Fitting a nanobody to a helical surface of AriR

How do you cover a surface that is greasy and charged at the same time? This site on the two-component-system connector protein AriR mixes isoleucine, leucine and valine side chains with several acids, a lysine and some neutral polar groups, mostly on helices. A binder has to shield the hydrocarbon from water without stranding the charges beside it.

The target sequence is: MTQITLHKSEIYATLPNTALTAYFRNAGDMLADEAVLLGAVIRSILATDGHLTNKAIIQRLIEAIESTDDVVTIDIVRKTLEIVVDHTTDDI

The starting binder, a 116-residue nanobody, is: QLQLVESGGGLVQAGGSMRLSCAASGTISDMFTGWHRQAPGKQRELVAKIFGTYTKYDDSVKGRFTISRDNTKNTVYLQMNSLKVEDTAVYYCAAQDFDDSDLLYWGQGTQVTVSS

Modelled complex:
């Protein structure tokens, strides 16, 4: 039992759809940084908007790429964004 | 009800360039928009999509195609350079509003034919 398991549990409880939750759950430690980032984004959205939408998540991740100049952080944000987009816009 | 109308398709020689336009009947700034294509006998496939500054391209078109959007004109563009015969397809504009019931809209399509 680890800190990563607790963080994943928080993410699972707050994500807007089950496909996205399943993807992060199945990835385990391979996406730990991405899961932490997404959790922080979700908490920020809930604090400002009071509810969570896929559009709000995507918007915040785009903004983070634009405001961040650290190459490692950009890579984490970009990977997170690709995962979210792939699991929320598969119809187009 | 959002309507999408593609234009700019036609015949072009391999190595040539072409720009497709997709005019929307309403506001698209809050939607994912993009281009798909369907070649004869194949399934419709994503070419490119855009939301804000985020873009995604199919690997087969990276470096050759550029998607852009003018939110003030409610128009999506696809600049296609270095065209290949395998780019021959009907190109469809698509838009998705994923905040309210995941509404998905398609245009009627425009034919792009690349000749050798």
């Amino acid at each position: 039992m680890t800190q990563i398991t607790l963080h994943k549990s928080e993410i699972y409880a707050t994500l807007p759809n089950t496909a996205l939750t399943a993807y992060f759950r199945n990835a385990g430690d391979m996406l730990a940084d991405e899961a932490v980032l997404l959790g922080a984004v979700i908490r920020s959205i809930l604090a400002t908007d009071g509810h969570l939408t896929n559009k709000a998540i995507i918007q915040r991740l785009i903004e983070a790429i634009e405001s961040t100049d650290d190459v490692v952080t950009i890579d984490i944000v970009r990977k997170t964004l690709e995962i979210v987009v792939d699991h929320t816009t598969d119809d187009i | 009800q959002l309507q999408l109308v593609e234009s700019g398709g036609g015949l072009v020689q391999a190595g040539g360039s072409m720009r497709l336009s997709c005019a929307a009947s309403g506001t698209i700034s809050d939607m994912f928009t993009g281009w798909h294509r369907q070649a004869p006998g194949k399934q419709r496939e994503l070419v490119a999509k855009i939301f804000g500054t985020y873009t995604k391209y199919d690997d087969s078109v990276k470096g050759r195609f550029t998607i852009s959007r003018d939110n003030t004109k409610n128009t999506v563009y696809l600049q296609m350079n270095s065209l290949k015969v395998e780019d021959t397809a009907v190109y469809y504009c698509a838009a998705q509003d994923f905040d309210d019931s995941d509404l998905l809209y398609w245009g009627q399509g425009t034919q792009v034919t690349v000749s050798s």

All structures and binding changes here are computed predictions, not measurements. Residues are numbered sequentially along each chain, not by an antibody scheme, and CDR1 to CDR3 are the nanobody's variable loops. Each step makes a replacement in the best design so far and is judged against it.

1. Q: Is K56H, in the binder's CDR2, good or bad for binding? A: Very bad, by the prediction. K56 forms salt bridges with the target's E82 and D86, and with histidine there the binder cannot be placed reliably. Histidine is shorter and mostly uncharged at neutral pH, so it probably lacks both the reach and the charge these acids call for. K56 stays.

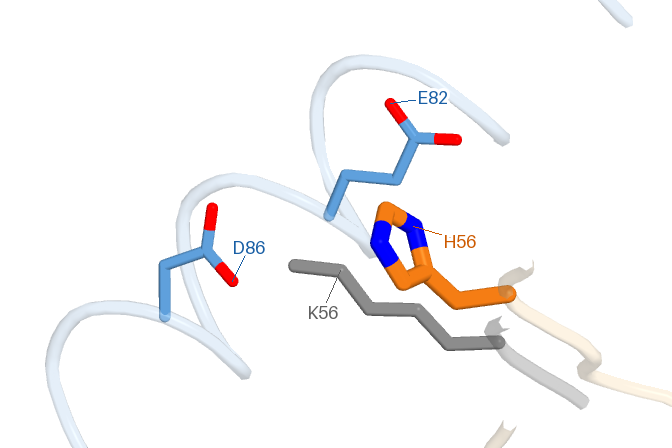
K56H with the target's E82 and D86, showing the old side chain in gray, the new one in orange and target residues in blue. In every panel, a dashed line is a polar contact in that particular model; only those that persist from model to model count as bonds in the text.

2. Q: What does L104E, in the binder's CDR3, do to binding? A: Predicted binding becomes weaker. L104 rests against the target's D91, while the glutamate variant has no dependable docked structure. One plausible cause is repulsion from setting an acid beside an acid. Leucine is kept.

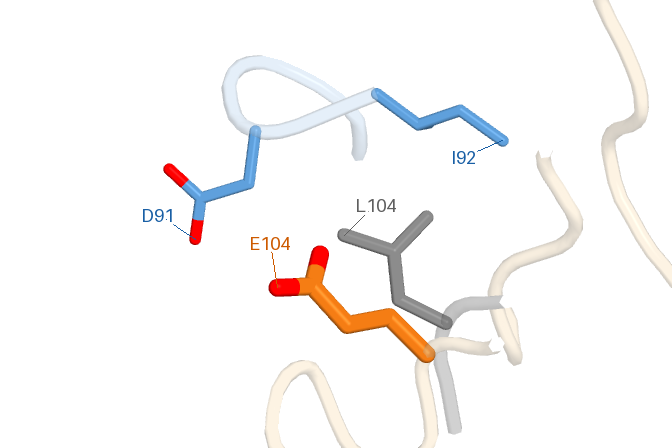
L104E beside the target's D91 and I92.

3. Q: Will AriR be bound less tightly after Y54F in the binder's CDR2? A: Yes, less tightly, as modelled. Y54 lies against the target's I62, L81 and V85 and hydrogen-bonds to E82. Phenylalanine keeps the ring but drops the hydroxyl. Its placement is uncertain, but the result suggests that the link to E82 matters. Tyrosine stays.

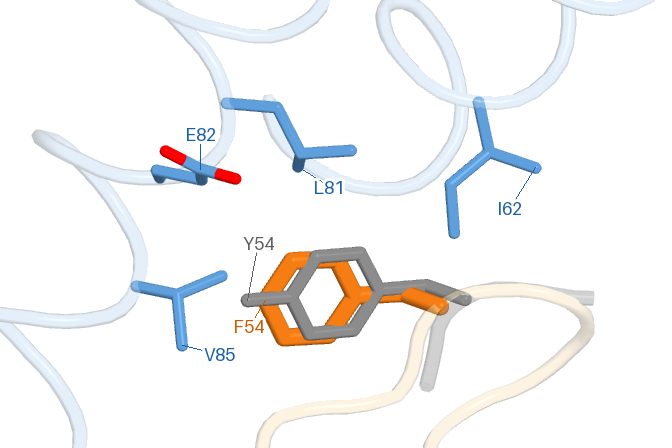
Y54F among the target's I62, L81, E82 and V85.

4. Q: Good or bad for binding: D30W, in the binder's CDR1? A: It is predicted to be very bad. D30 sits against the target's K55 and forms a salt bridge with it. The variant gives no trustworthy arrangement to inspect, but a bulky indole may simply not fit where a small polar group meets the lysine. D30 remains.

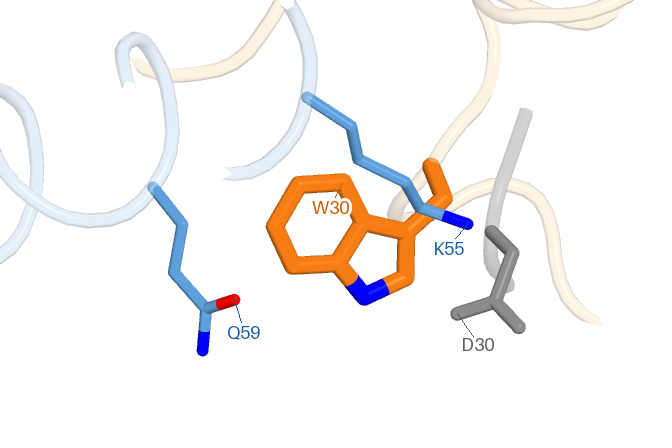
D30W near the target's K55 and Q59.

5. Q: What consequence does G52E, in the binder's CDR2, have? A: Computed binding becomes stronger. Glycine has no side chain and makes no lasting contact here, whereas glutamate reaches the target's helix and hydrogen-bonds to Q59. That bond likely explains the gain, even though the binder's F98 loses touch with the target's N54. G52E is carried forward.

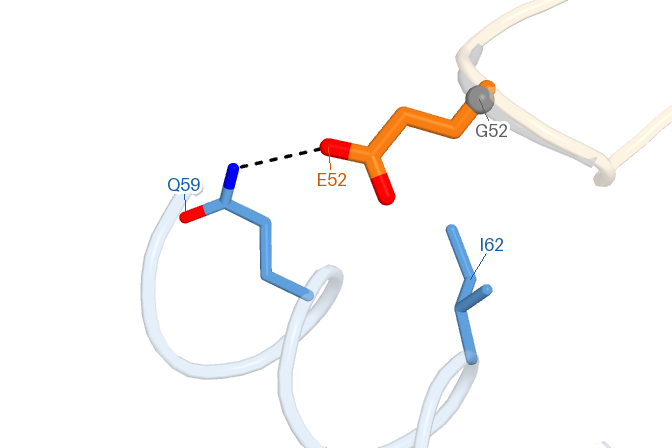
G52E with the target's Q59 and I62.

6. Q: Will the target be held less tightly after F51I in the binder's CDR2? A: Yes, far less tightly, the prediction says. The F51 ring spreads across the target's K55, I58, Q59 and I62, which run along one face of a helix. With isoleucine, no convincing complex emerges. Both side chains are hydrophobic, so the missing ingredient is probably the ring's broad, flat shape. F51 stays.

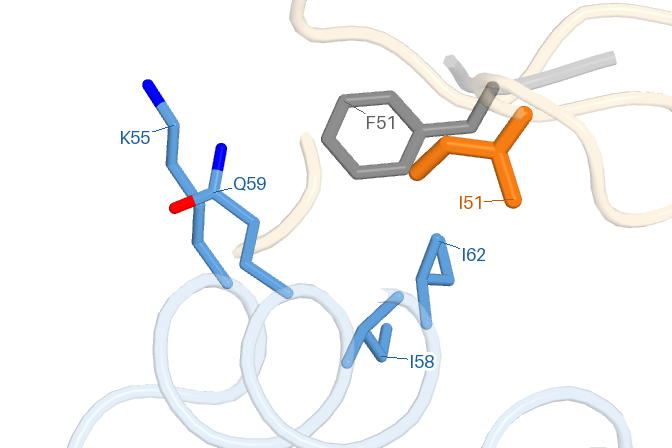
F51I facing the target's K55, I58, Q59 and I62.

7. Q: Is E52D, in the binder's CDR2, good or bad for binding? A: Bad, as computed. Aspartate keeps the charge but is one methylene shorter. The hydrogen bond to the target's Q59 disappears, leaving only a graze against I62. Reach seems to matter here, since charge alone does not preserve the benefit. E52 is kept.

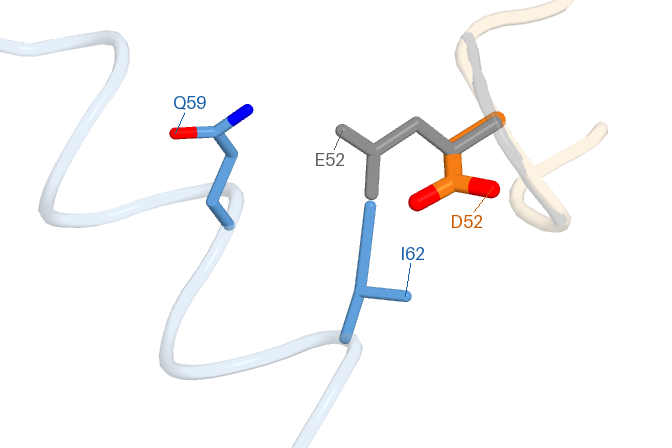
E52D beside the target's Q59 and I62.

8. Q: How does F98D, in the binder's CDR3, affect binding? A: Modelled binding becomes much weaker. F98 leans on the target's K55 and I58, while aspartate only brushes K55. Elsewhere, the binder's F32 gains contact with the target's I58, and its H36 hydrogen-bonds to the backbone of the target's I92. These apparently cannot make up for losing nonpolar contact at position 98, and having a lysine nearby is not enough to make an acid welcome. The replacement is dropped.

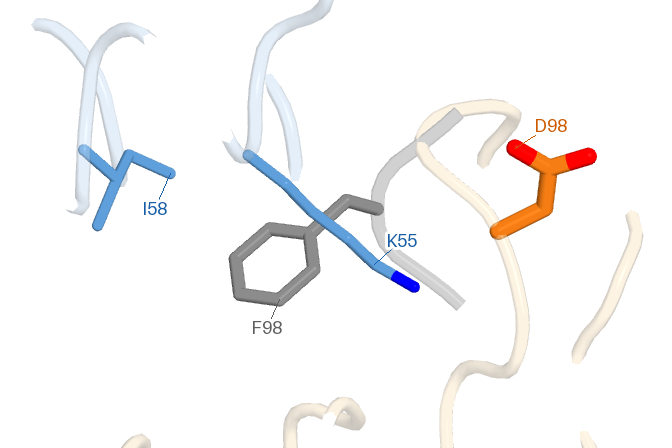
F98D with the target's K55 and I58.

9. Q: Will AriR be bound less tightly after F98V at the same binder position? A: No, more tightly, according to the prediction. Valine keeps contact with the target's K55 and I58, adds N54 and T88, and makes a backbone hydrogen bond to N54. The binder's neighbouring residues adjust too. F32 meets the target's I58, D97 forms a salt bridge with the target's K55, and D30 trades its own bridge to that lysine for a backbone hydrogen bond. A compact side chain that is still hydrophobic may let the loop settle closer. F98V joins G52E in the best design so far.

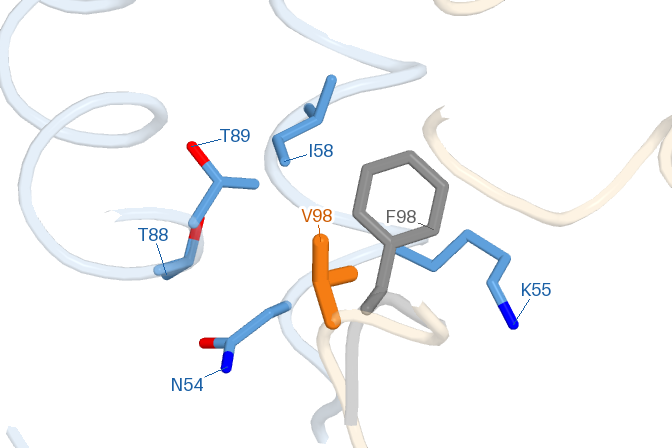
F98V among the target's N54, K55, I58, T88 and T89.

10. Q: Good or bad for binding: F51M, in the binder's CDR2? A: Very bad, as modelled. Methionine only skims the target's K55, I58 and I62, and the contact with Q59 is gone. The binder's F32 leaves the target's I58, while at the target's K55, D97 loses its salt bridge and D30 reverts from a backbone hydrogen bond to a salt bridge. A flexible chain seems unable to support this region as a rigid ring does. F51 stays.

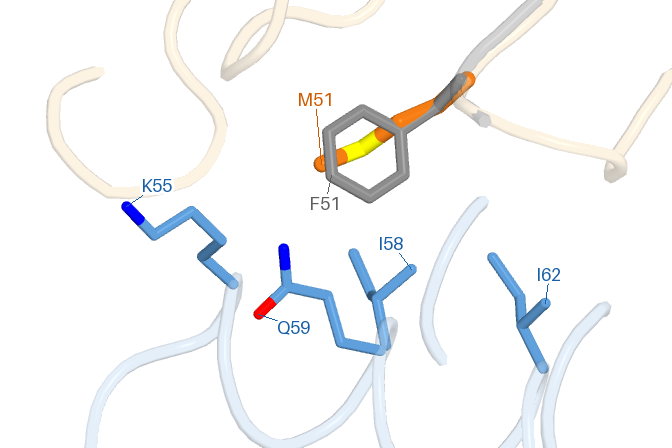
F51M facing the target's K55, I58, Q59 and I62.

11. Q: What does E52W, in the binder's CDR2, do to binding? A: Binding is predicted to weaken. Tryptophan lies against the target's Q59 instead of hydrogen-bonding to it. The binder's D99 gains a salt bridge with the target's K55, but D30 loses its backbone bond to that lysine, and the binder's L104 and W106 come away from the target's I92. Bulk appears a poor substitute for a well-placed polar bond, and may shift the binder. E52 remains.

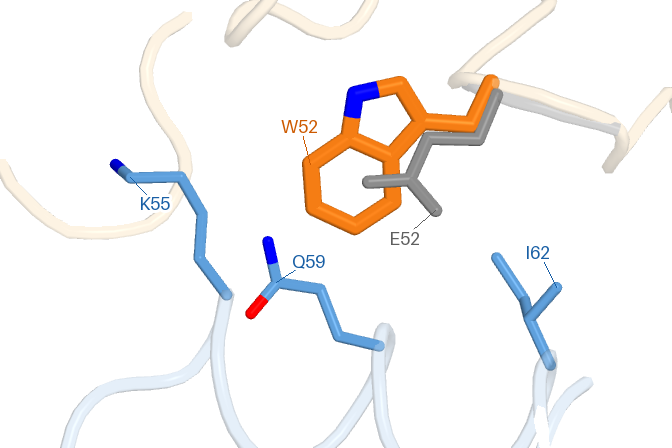
E52W near the target's K55, Q59 and I62.

12. Q: Will the target be bound less tightly after Y54R in the binder's CDR2? A: Yes, predicted binding is far weaker. Tyrosine contacts the target's I62, L81, E82 and V85 and hydrogen-bonds to E82, while the arginine variant finds no reliable seat. Arginine could in principle pair with E82, but it probably covers the surrounding hydrophobic patch poorly. Y54 is kept.

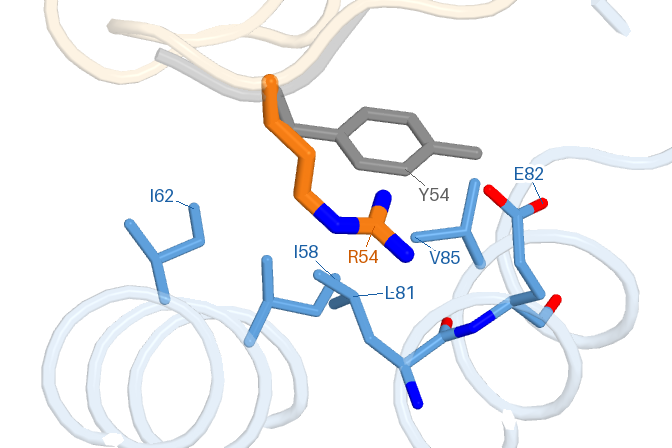
Y54R, laid onto the earlier design's pose, with the target's I58, I62, L81, E82 and V85.

13. Q: Is D30Q, in the binder's CDR1, good or bad for binding? A: Neither, as computed binding is about the same. Glutamine still rests on the target's K55 but loses the backbone hydrogen bond, and the binder's D99 picks up a salt bridge with that lysine. With CDR3 acids serving K55, position 30 seems not to need a charge, which fits bulk being tryptophan's problem. With no clear gain, D30 stays.

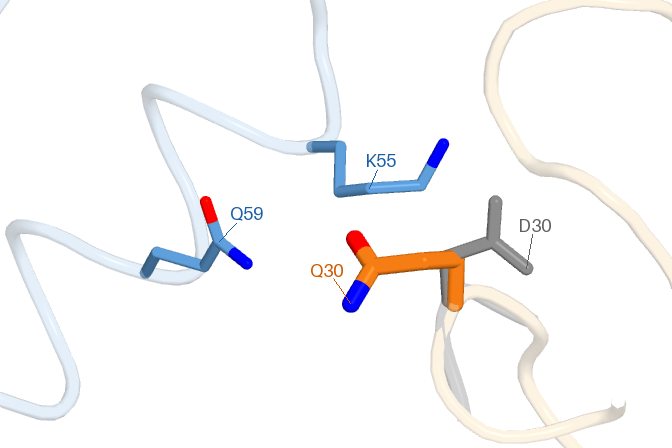
D30Q beside the target's K55 and Q59.

14. Q: What consequence does Q96H, in the binder's CDR3, have for binding? A: Essentially none is predicted. In the best design so far, Q96 sits against the target's T89, and histidine does the same. The binder's V98 loses contact with the target's T88 at little apparent cost. Either medium-sized polar side chain seems adequate, and Q96 is retained.

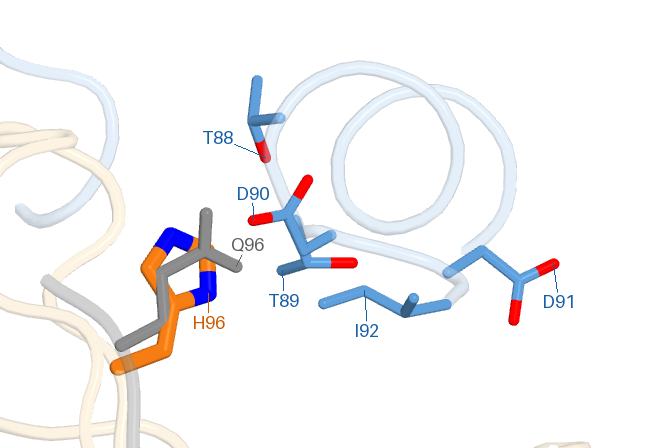
Q96H along the target's T88, T89, D90, D91 and I92.

15. Q: Will AriR be held less tightly after F51Y in the binder's CDR2? A: No, about equally tightly, as modelled. Tyrosine keeps contact with the target's K55, I58 and Q59, gives up I62 and adds a hydrogen bond to Q59. At the target's K55, the binder's D99 gains a salt bridge as D30 loses its backbone bond. Set beside isoleucine and methionine, this points to the aromatic ring as the feature that counts. F51 stays.

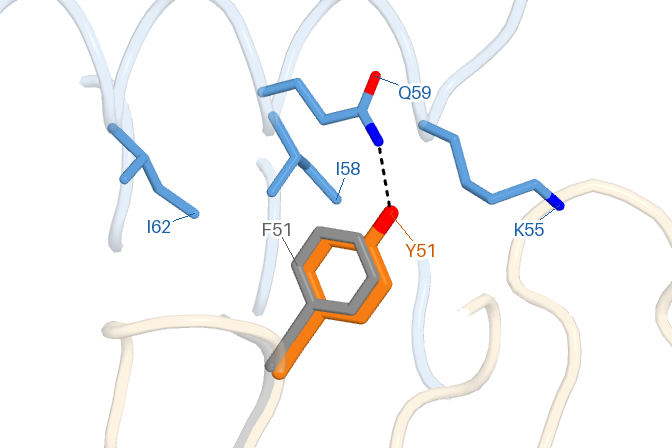
F51Y facing the target's K55, I58, Q59 and I62.

16. Q: Good or bad for binding: L104T, in the binder's CDR3? A: Neither, by the prediction. L104 now lies against the target's I92, whereas threonine makes only glancing contact with D91 and I92. New hydrogen bonds may compensate, from the binder's K49 to the backbone of the target's I92 and from its Q96 to the target's D91. This tolerance fits the idea that glutamate's trouble here is its charge. L104 is kept.

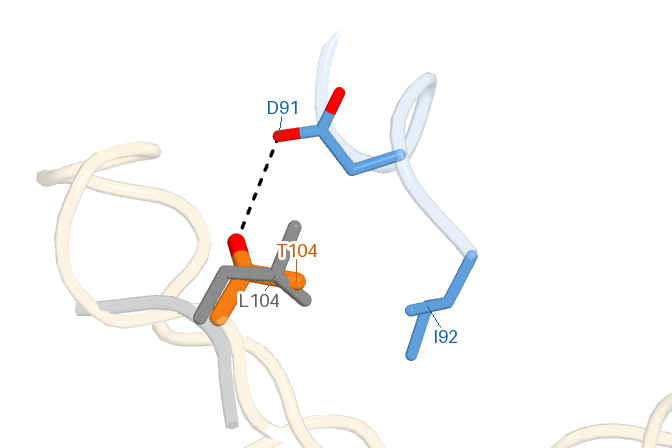
L104T beside the target's D91 and I92.

17. Q: How does D99H, in the binder's CDR3, affect binding? A: Predicted binding becomes much weaker. D99 nestles against the target's T53 and N54 and hydrogen-bonds to the backbone of N54 and K55, where a helix begins. Exposed backbone NH groups at a helix start suit a small, negatively charged acceptor. The histidine variant cannot be docked with confidence, plausibly because a larger, mostly neutral ring cannot cap the helix in that way. D99 stays.

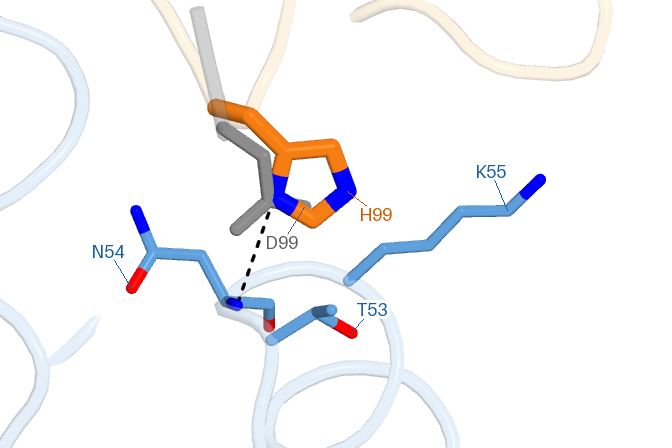
D99H with the target's T53, N54 and K55.

The best design overall is G52E/F98V. It is predicted to bind far better than the start, with moderate confidence in the modelled interface.

Its sequence is: QLQLVESGGGLVQAGGSMRLSCAASGTISDMFTGWHRQAPGKQRELVAKIFETYTKYDDSVKGRFTISRDNTKNTVYLQMNSLKVEDTAVYYCAAQDVDDSDLLYWGQGTQVTVSS

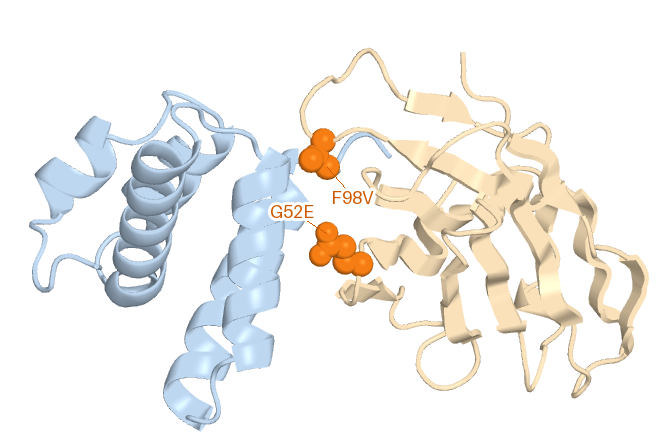
The whole final complex, with the target in pale blue, the binder in pale orange and the side chains from G52E/F98V as orange spheres.

So what does AriR want from a binder? In CDR2, the predictions favor an aromatic ring at 51, phenylalanine or tyrosine, over the target helix bearing I58, and a glutamate at 52 that can reach the target's Q59. They favor tyrosine at 54, covering the target's I62, L81 and V85 while bonding to E82, and lysine at 56 facing the target's E82 and D86.

In CDR3, they favor a compact hydrophobic residue such as valine at 98, and aspartate at 99 against the start of the target's helix. Binder positions 30, 96 and 104 look more forgiving, accepting glutamine, histidine and threonine respectively.

On the binder, the predictions argue against non-aromatic residues at 51, a shorter acid or a bulky ring at 52, and losing the hydroxyl or ring at 54. They also disfavor histidine at 56 or 99, tryptophan at 30, and acids at 98 or 104.